Q: The target is a bacterial UPF0175 family protein, possibly a single domain of it.

Target sequence: MMKTANISYKIPNYLLTTLNLDREEFSKQSRLFTAIQLFKEHKLSSGQAANIAGIDKYTFWMELGKHGIPLINYEPSELMDELKQFKK

Starting antibody Fv, numbered sequentially along each chain: VH: QVQLQQSGAELAKPGASVNLSCKASGYTFIDYFMHWVKQRPGQGLEWIGYILPGPGHTSYNQQFKDKATLTADKSSSTAYMQLSRLTYEDSSVYYCARIAVLDAPIPPAMDVWGTGTTVTVSS VL: DVLMTQIPLSLPVSLGDQASISCRSSQNLLTLFGVNLLEWYLQKPGQSPKLLIYKASNRFSGVPDRFSGSGSGTDFTLKISRVEAEDLGVYYCFQDKHTPATFGSGTKLEIK

Backbone model:
């Protein structure tokens, strides 16, 4: 069974207003930002990065696309293995 | 030349189901999400959902979750949408459109749309 | 759901005029990555929609430079510097930052 850690921190409320975000949206965007950066830096696979973002792997692939980050350039071996499974 | 060729017009009765197809050619089918969009006259465009054809992963607009079922057949490079329990409100033109995941030079937007399929629900 | 409001709903023009179409989003489309997840599509009569602009301001390949997109956050504008006959049709803005992705109500560009 996988252990989990709860990560929390405080920020000044006025910064949410400055960014035009409520707490929930800030949390979603900051998790996504962290996940994408760790993926781009080759620290995590797309599946591991998706766990940081709190979304499933294929939804994370969609998010990468929205930000112009080509999956093949950062995770070609995992992608190739998955594609081979679909081709049989 | 990239193309998305959609199946022909459908005439159906209320309560029935129809299966719409979207055949892809000119590109690697599993490298793209396939999105589906509804257009009623005078109502504009509504996003239905998408499928990633390789793993079969889907995401739906909640309004369509019990209406539409998205599938894909990799061997024929064809995406499908089944519309169930048809009502008069389902009478529309339905489009498929692709968004790239795996090829960086292509913009992350619906760059190629299908030809559209008109569904008419009448008694 | 994110509401995308387009103004005007109908825009009659003469050929050669400048045209300006507004799109307002009920929620912020600017990500912390500095990307506005806003697109513009044109649907000509009897045709499928076609991509014009992505990420608010990037022209898609083959789109003439008389088309320009601008704006950020909740307010976006599409401008056509000199309208040509081929530009007539219905313009839609589209967001996919928030699920479900949503389209604007449409702006019909037509000849006076």

A: Every structure and outcome here comes from computation, not laboratory measurement.

Q: How does light F33L change affinity for the target?

A: It is predicted to raise it. In CDR-L1, light Phe33 lies against target Leu32, Phe33, Ile36 and His67. Leucine keeps all but Leu32, and nearby light Thr31 gains a hydrogen bond to target His67. The smaller hydrophobic side chain may let the loop settle more comfortably. This candidate becomes the baseline.

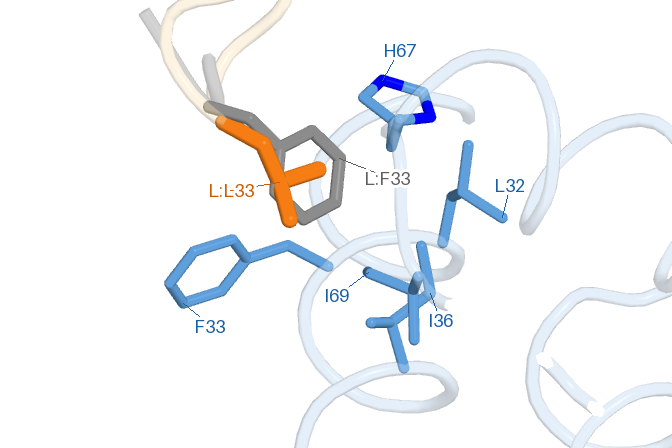
Light F33L, old side chain in gray and new in orange, with target Leu32, Phe33, Ile36 and His67 in blue. Only one of the repeated predictions is pictured each time, with dashes for its possible hydrogen bonds; the description keeps to bonds found in a majority of the models.

Q: Does the binder bind the target better with light V35F?

A: No, it is predicted to bind worse. Both valine and phenylalanine touch target His67 from this CDR-L1 position, but light Thr31 loses its hydrogen bond to that histidine, suggesting the ring crowds the site. Farther off, heavy Ile30 leaves target Phe86, and heavy His57 loses its hydrogen bond to target Thr59. Valine stays.

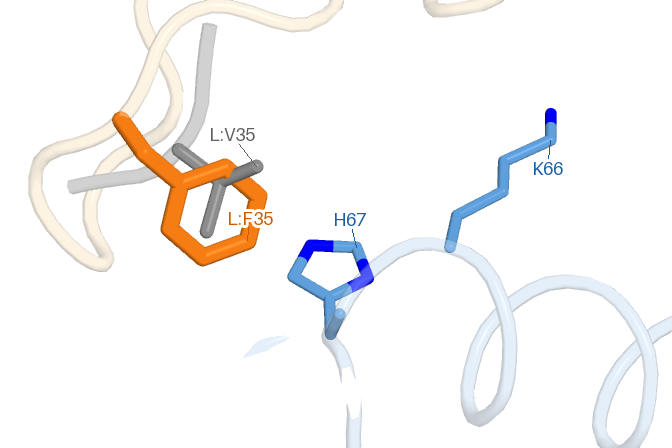
Light V35F beside target Lys66 and His67.

Q: Evaluate the effect of light L33R on affinity.

A: Predicted affinity decreases sharply. Leucine nestles against target Phe33, Ile36 and His67, whereas the arginine candidate cannot be placed reliably. A charge is probably costly to bury in this largely hydrophobic patch. The baseline keeps leucine.

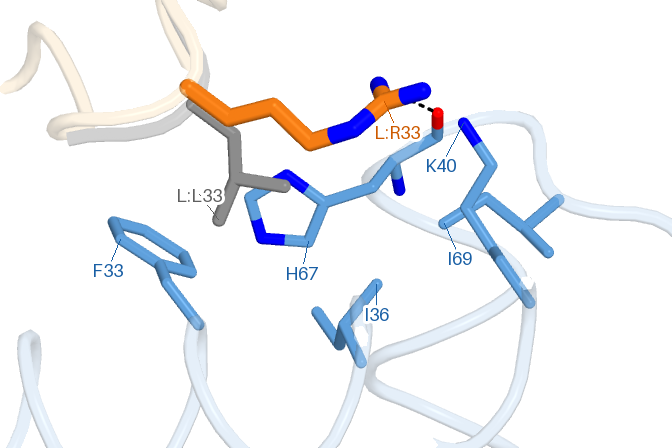
Light L33R with target Phe33, Ile36, Lys40 and His67.

Q: Is the heavy L52P candidate a stronger or weaker binder than the baseline?

A: Much weaker, by prediction. Heavy Leu52, in CDR-H2, rests on target Tyr58 and Trp61, while proline only grazes Tyr58. Heavy Val101 picks up target Met62, but the heavy His57 hydrogen bond to target Thr59 disappears. Proline likely lacks the reach to cover both aromatic rings and may distort the loop. The mutation is dropped.

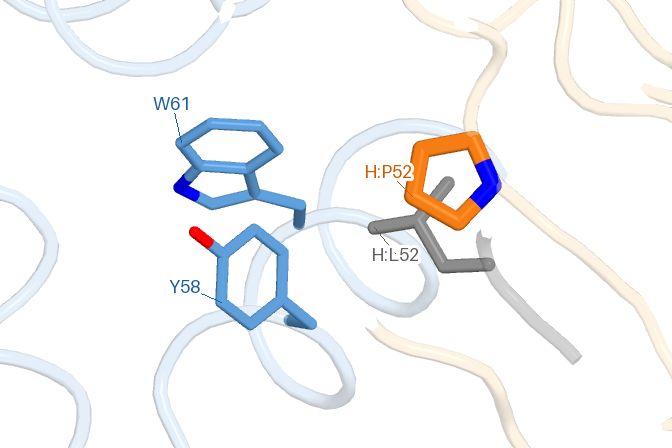
Heavy L52P facing target Tyr58 and Trp61.

Q: What is the expected effect of light L37A on binding?

A: It is expected to diminish binding greatly. Light Leu37, in CDR-L1, leans on target Lys66, and with alanine the modelled arrangement is too uncertain to read. Lysine has a long hydrocarbon stem, which leucine can plausibly cover and a methyl group cannot. Leucine is retained.

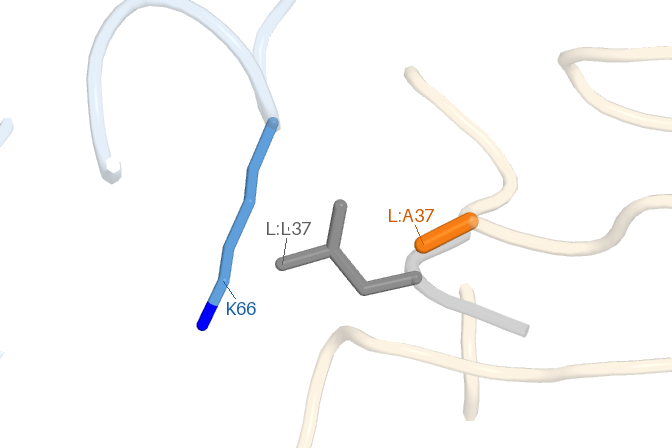
Light L37A next to target Lys66.

Q: Would heavy A104Y together with light D96Y be a step backward?

A: Yes, predicted binding worsens. In CDR-H3, heavy Ala104 touches target Pro70, but tyrosine finds no lasting partner. In CDR-L3, light Tyr96 keeps aspartate's contact and backbone hydrogen bond with target Lys66. Either ring could be too bulky, and the two effects cannot be separated. Neither mutation is kept.

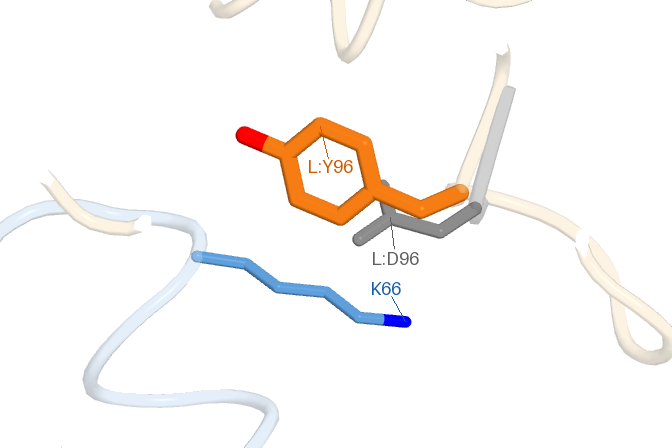
Light D96Y alongside target Lys66.

Q: How does heavy D103E plus light L37Q change affinity?

A: It is predicted to lower it substantially. Neither acid at heavy 103, in CDR-H3, holds a consistent target contact, and glutamine at light 37 still meets target Lys66. Light Leu32 gains target Leu19, while heavy His57 loses its hydrogen bond to target Thr59. Together with the alanine result, this hints that light 37 needs hydrophobic bulk, though D103E may contribute. The baseline stands.

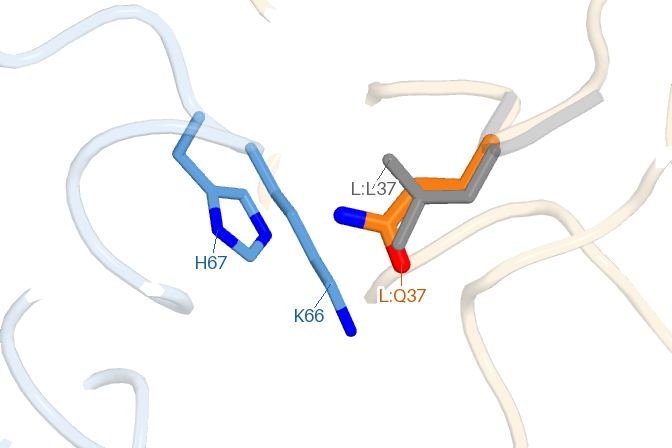
Light L37Q near target Lys66 and His67.

Q: Does the binder bind better with light L32F?

A: Yes, better in the prediction. In the baseline, this CDR-L1 leucine reaches only target Gln29. Phenylalanine spreads across target Leu21, Phe26, Gln29, Ser30 and Phe33, and adds a backbone hydrogen bond to Gln29. The ring seems to fill a partly aromatic hollow. Light Asn28 leaves target Asn20, but heavy Val101 gains target Met62 and Gly65, and heavy Leu102 gains target Trp61. This is the new baseline.

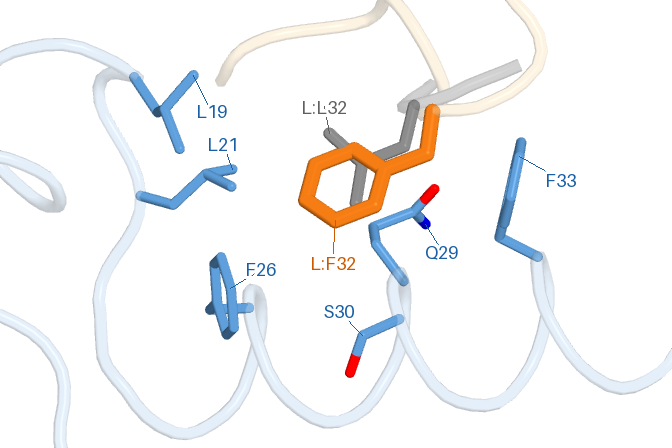
Light L32F among target Leu21, Phe26, Gln29, Ser30 and Phe33.

Q: Evaluate the effect of heavy V101F with light D96N.

A: Computed affinity increases. In CDR-H3, heavy 101 trades target Met62 and Gly65 for Trp61 and Leu71. Heavy Phe101 and Leu102 both form main-chain hydrogen bonds with target Leu71, although Leu102 leaves Trp61. Heavy Asp103 gains target Ile72, and heavy Ile106 gains target Pro70. Light Asn96 gives up aspartate's salt bridge to target Lys66 but keeps the contact and backbone hydrogen bond. Closer pairing of CDR-H3 with the target loop may explain the gain, but neither mutation can be credited alone. Both join the baseline.

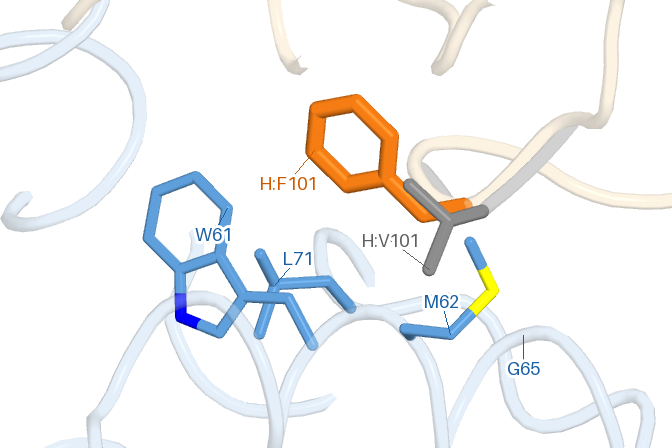
Heavy V101F with target Trp61, Met62, Gly65 and Leu71.

Q: Is the heavy P108D candidate stronger or weaker than the baseline?

A: Weaker, as modelled. This CDR-H3 proline touches target Lys66. Aspartate does too, adding target Gly65 and a hydrogen bond to the Lys66 backbone. However, heavy Phe33 loses target Trp61, heavy Ile99 loses target Met62, and heavy Phe101 loses its hydrogen bond with target Leu71. Proline's rigidity may hold the loop in a useful shape. It stays.

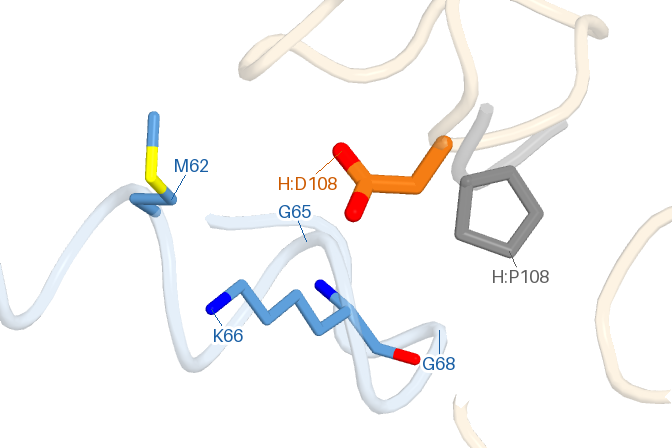
Heavy P108D by target Gly65 and Lys66.

Q: What is the expected effect of heavy F33S?

A: Essentially no effect on binding is expected. Heavy Phe33, in CDR-H1, covers target Trp61 and Met62, while serine reaches only Met62. Heavy Leu52 loses target Trp61, heavy Ile99 loses target Met62, and the heavy Phe101 hydrogen bond to target Leu71 goes. New contacts may compensate, with heavy Phe101, Leu102 and Pro108 meeting target Met62, Leu71 and Gly65, respectively. The baseline keeps phenylalanine.

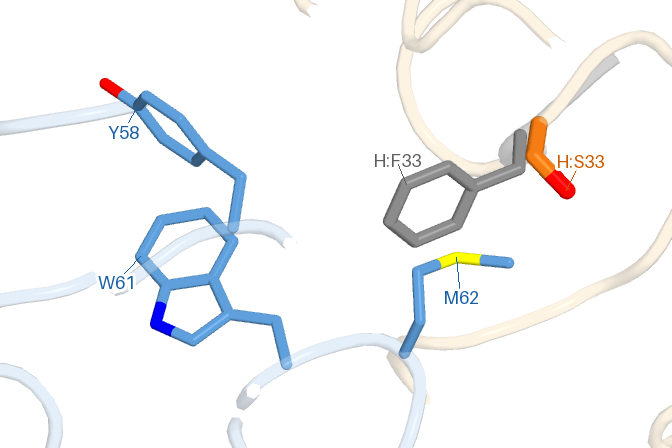
Heavy F33S opposite target Trp61 and Met62.

Q: Would light H98T be a step backward?

A: No, the prediction is more like standing still. This CDR-L3 histidine only brushes target Glu25, and threonine has no stable contact. Light Lys55 stops resting against target His67, at no apparent cost. Light 98 seems peripheral, and the mutation is not carried forward.

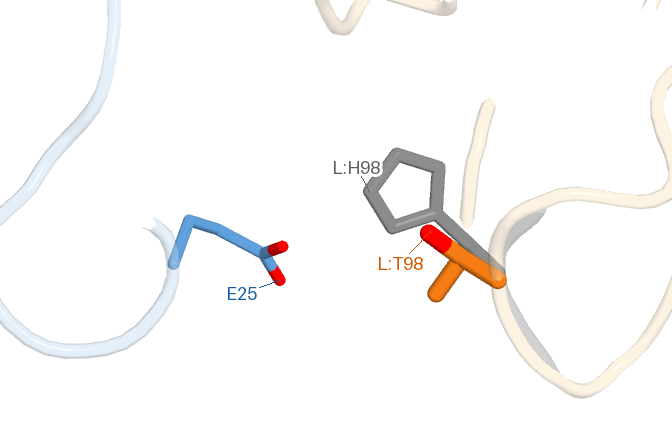
Light H98T near target Glu25.

Q: How does heavy F33R change affinity?

A: It is predicted to lower it steeply. Phenylalanine sits on target Trp61 and Met62, but arginine yields no trustworthy binding geometry. Since serine is tolerated, losing the ring is unlikely to be the cause. More probably, a long, charged side chain cannot fit against this nonpolar surface. The baseline is unchanged.

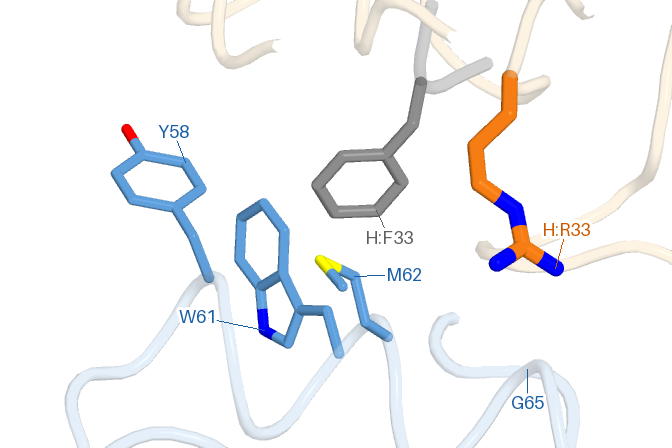
Heavy F33R with target Tyr58, Trp61, Met62 and Gly65.

Q: Does the binder bind better with light T31L and light H98T together?

A: No, far worse by prediction. Leucine at light 31 still touches target His67 but cannot make threonine's hydrogen bond, and light Thr98 again lacks a settled contact. Light Val35 leaves His67, light Lys55 loses its hydrogen bond to the His67 backbone, and heavy Asp103 leaves target Ile72. Because H98T alone is neutral, T31L is the likely cause, perhaps by unsettling the network around the histidine. Both are discarded.

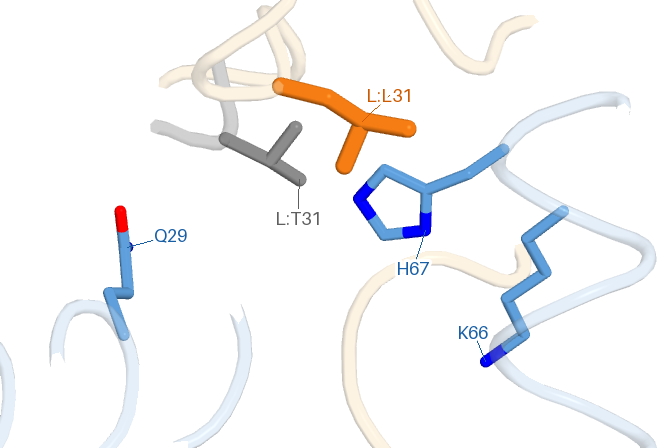
Light T31L beside target Gln29, Lys66 and His67.

Q: Evaluate the effect of heavy L52E.

A: Modelled affinity decreases markedly. Glutamate keeps leucine's contact with target Tyr58 but not Trp61. Heavy Ile99, heavy Asp103 and light Lys55 also pull away from target Met62, Ile72 and His67, respectively. Burying an acid against aromatic rings is probably unfavorable. With the proline result, this suggests the site prefers a hydrophobic side chain of leucine's reach. Leucine remains.

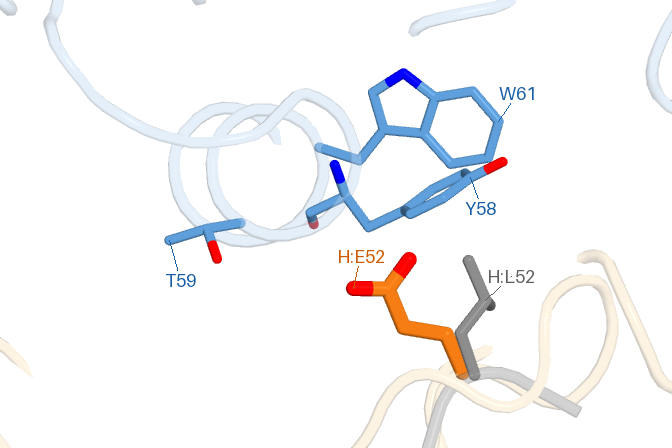
Heavy L52E facing target Tyr58, Thr59 and Trp61.

Q: Which design comes out best overall?

A: The one carrying light F33L, L32F and D96N with heavy V101F. It is predicted to bind far better than the starting design, and its interface is modelled with confidence.

Final sequence: VH: QVQLQQSGAELAKPGASVNLSCKASGYTFIDYFMHWVKQRPGQGLEWIGYILPGPGHTSYNQQFKDKATLTADKSSSTAYMQLSRLTYEDSSVYYCARIAFLDAPIPPAMDVWGTGTTVTVSS VL: DVLMTQIPLSLPVSLGDQASISCRSSQNLLTFLGVNLLEWYLQKPGQSPKLLIYKASNRFSGVPDRFSGSGSGTDFTLKISRVEAEDLGVYYCFQNKHTPATFGSGTKLEIK

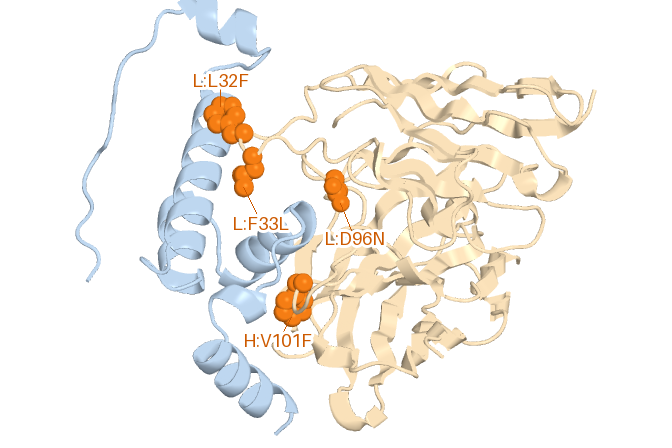
The whole final complex, with the target in pale blue, the binder in pale orange and side chains that differ from the start as orange spheres.

Q: What does this target want from a binder?

A: The predictions favor well-fitted hydrophobic side chains supported by a few hydrogen bonds. On the light chain, that means an aromatic ring at 32 against target Leu21, Phe26 and Phe33, and leucine at 33 against target Phe33 and Ile36. Around target Lys66 and His67, they favor hydrogen-bonding Thr31, compact Val35 and hydrophobic Leu37.

On the heavy chain, they favor Leu52 over target Tyr58 and Trp61, Pro108 in CDR-H3, and main-chain pairing of that loop with target Leu71 and Ile72. Heavy Phe101 and light Asn96 are supported only as a pair, a result suggesting that the salt bridge to target Lys66 is dispensable. Heavy 33 tolerates serine, and light 98 tolerates threonine.

The predictions argue against arginine at position 33 of either chain, an acid at heavy 52 or 108, proline at heavy 52, extra bulk at light 35, trimming light 37, and probably replacing the hydrogen-bonding side chain at light 31.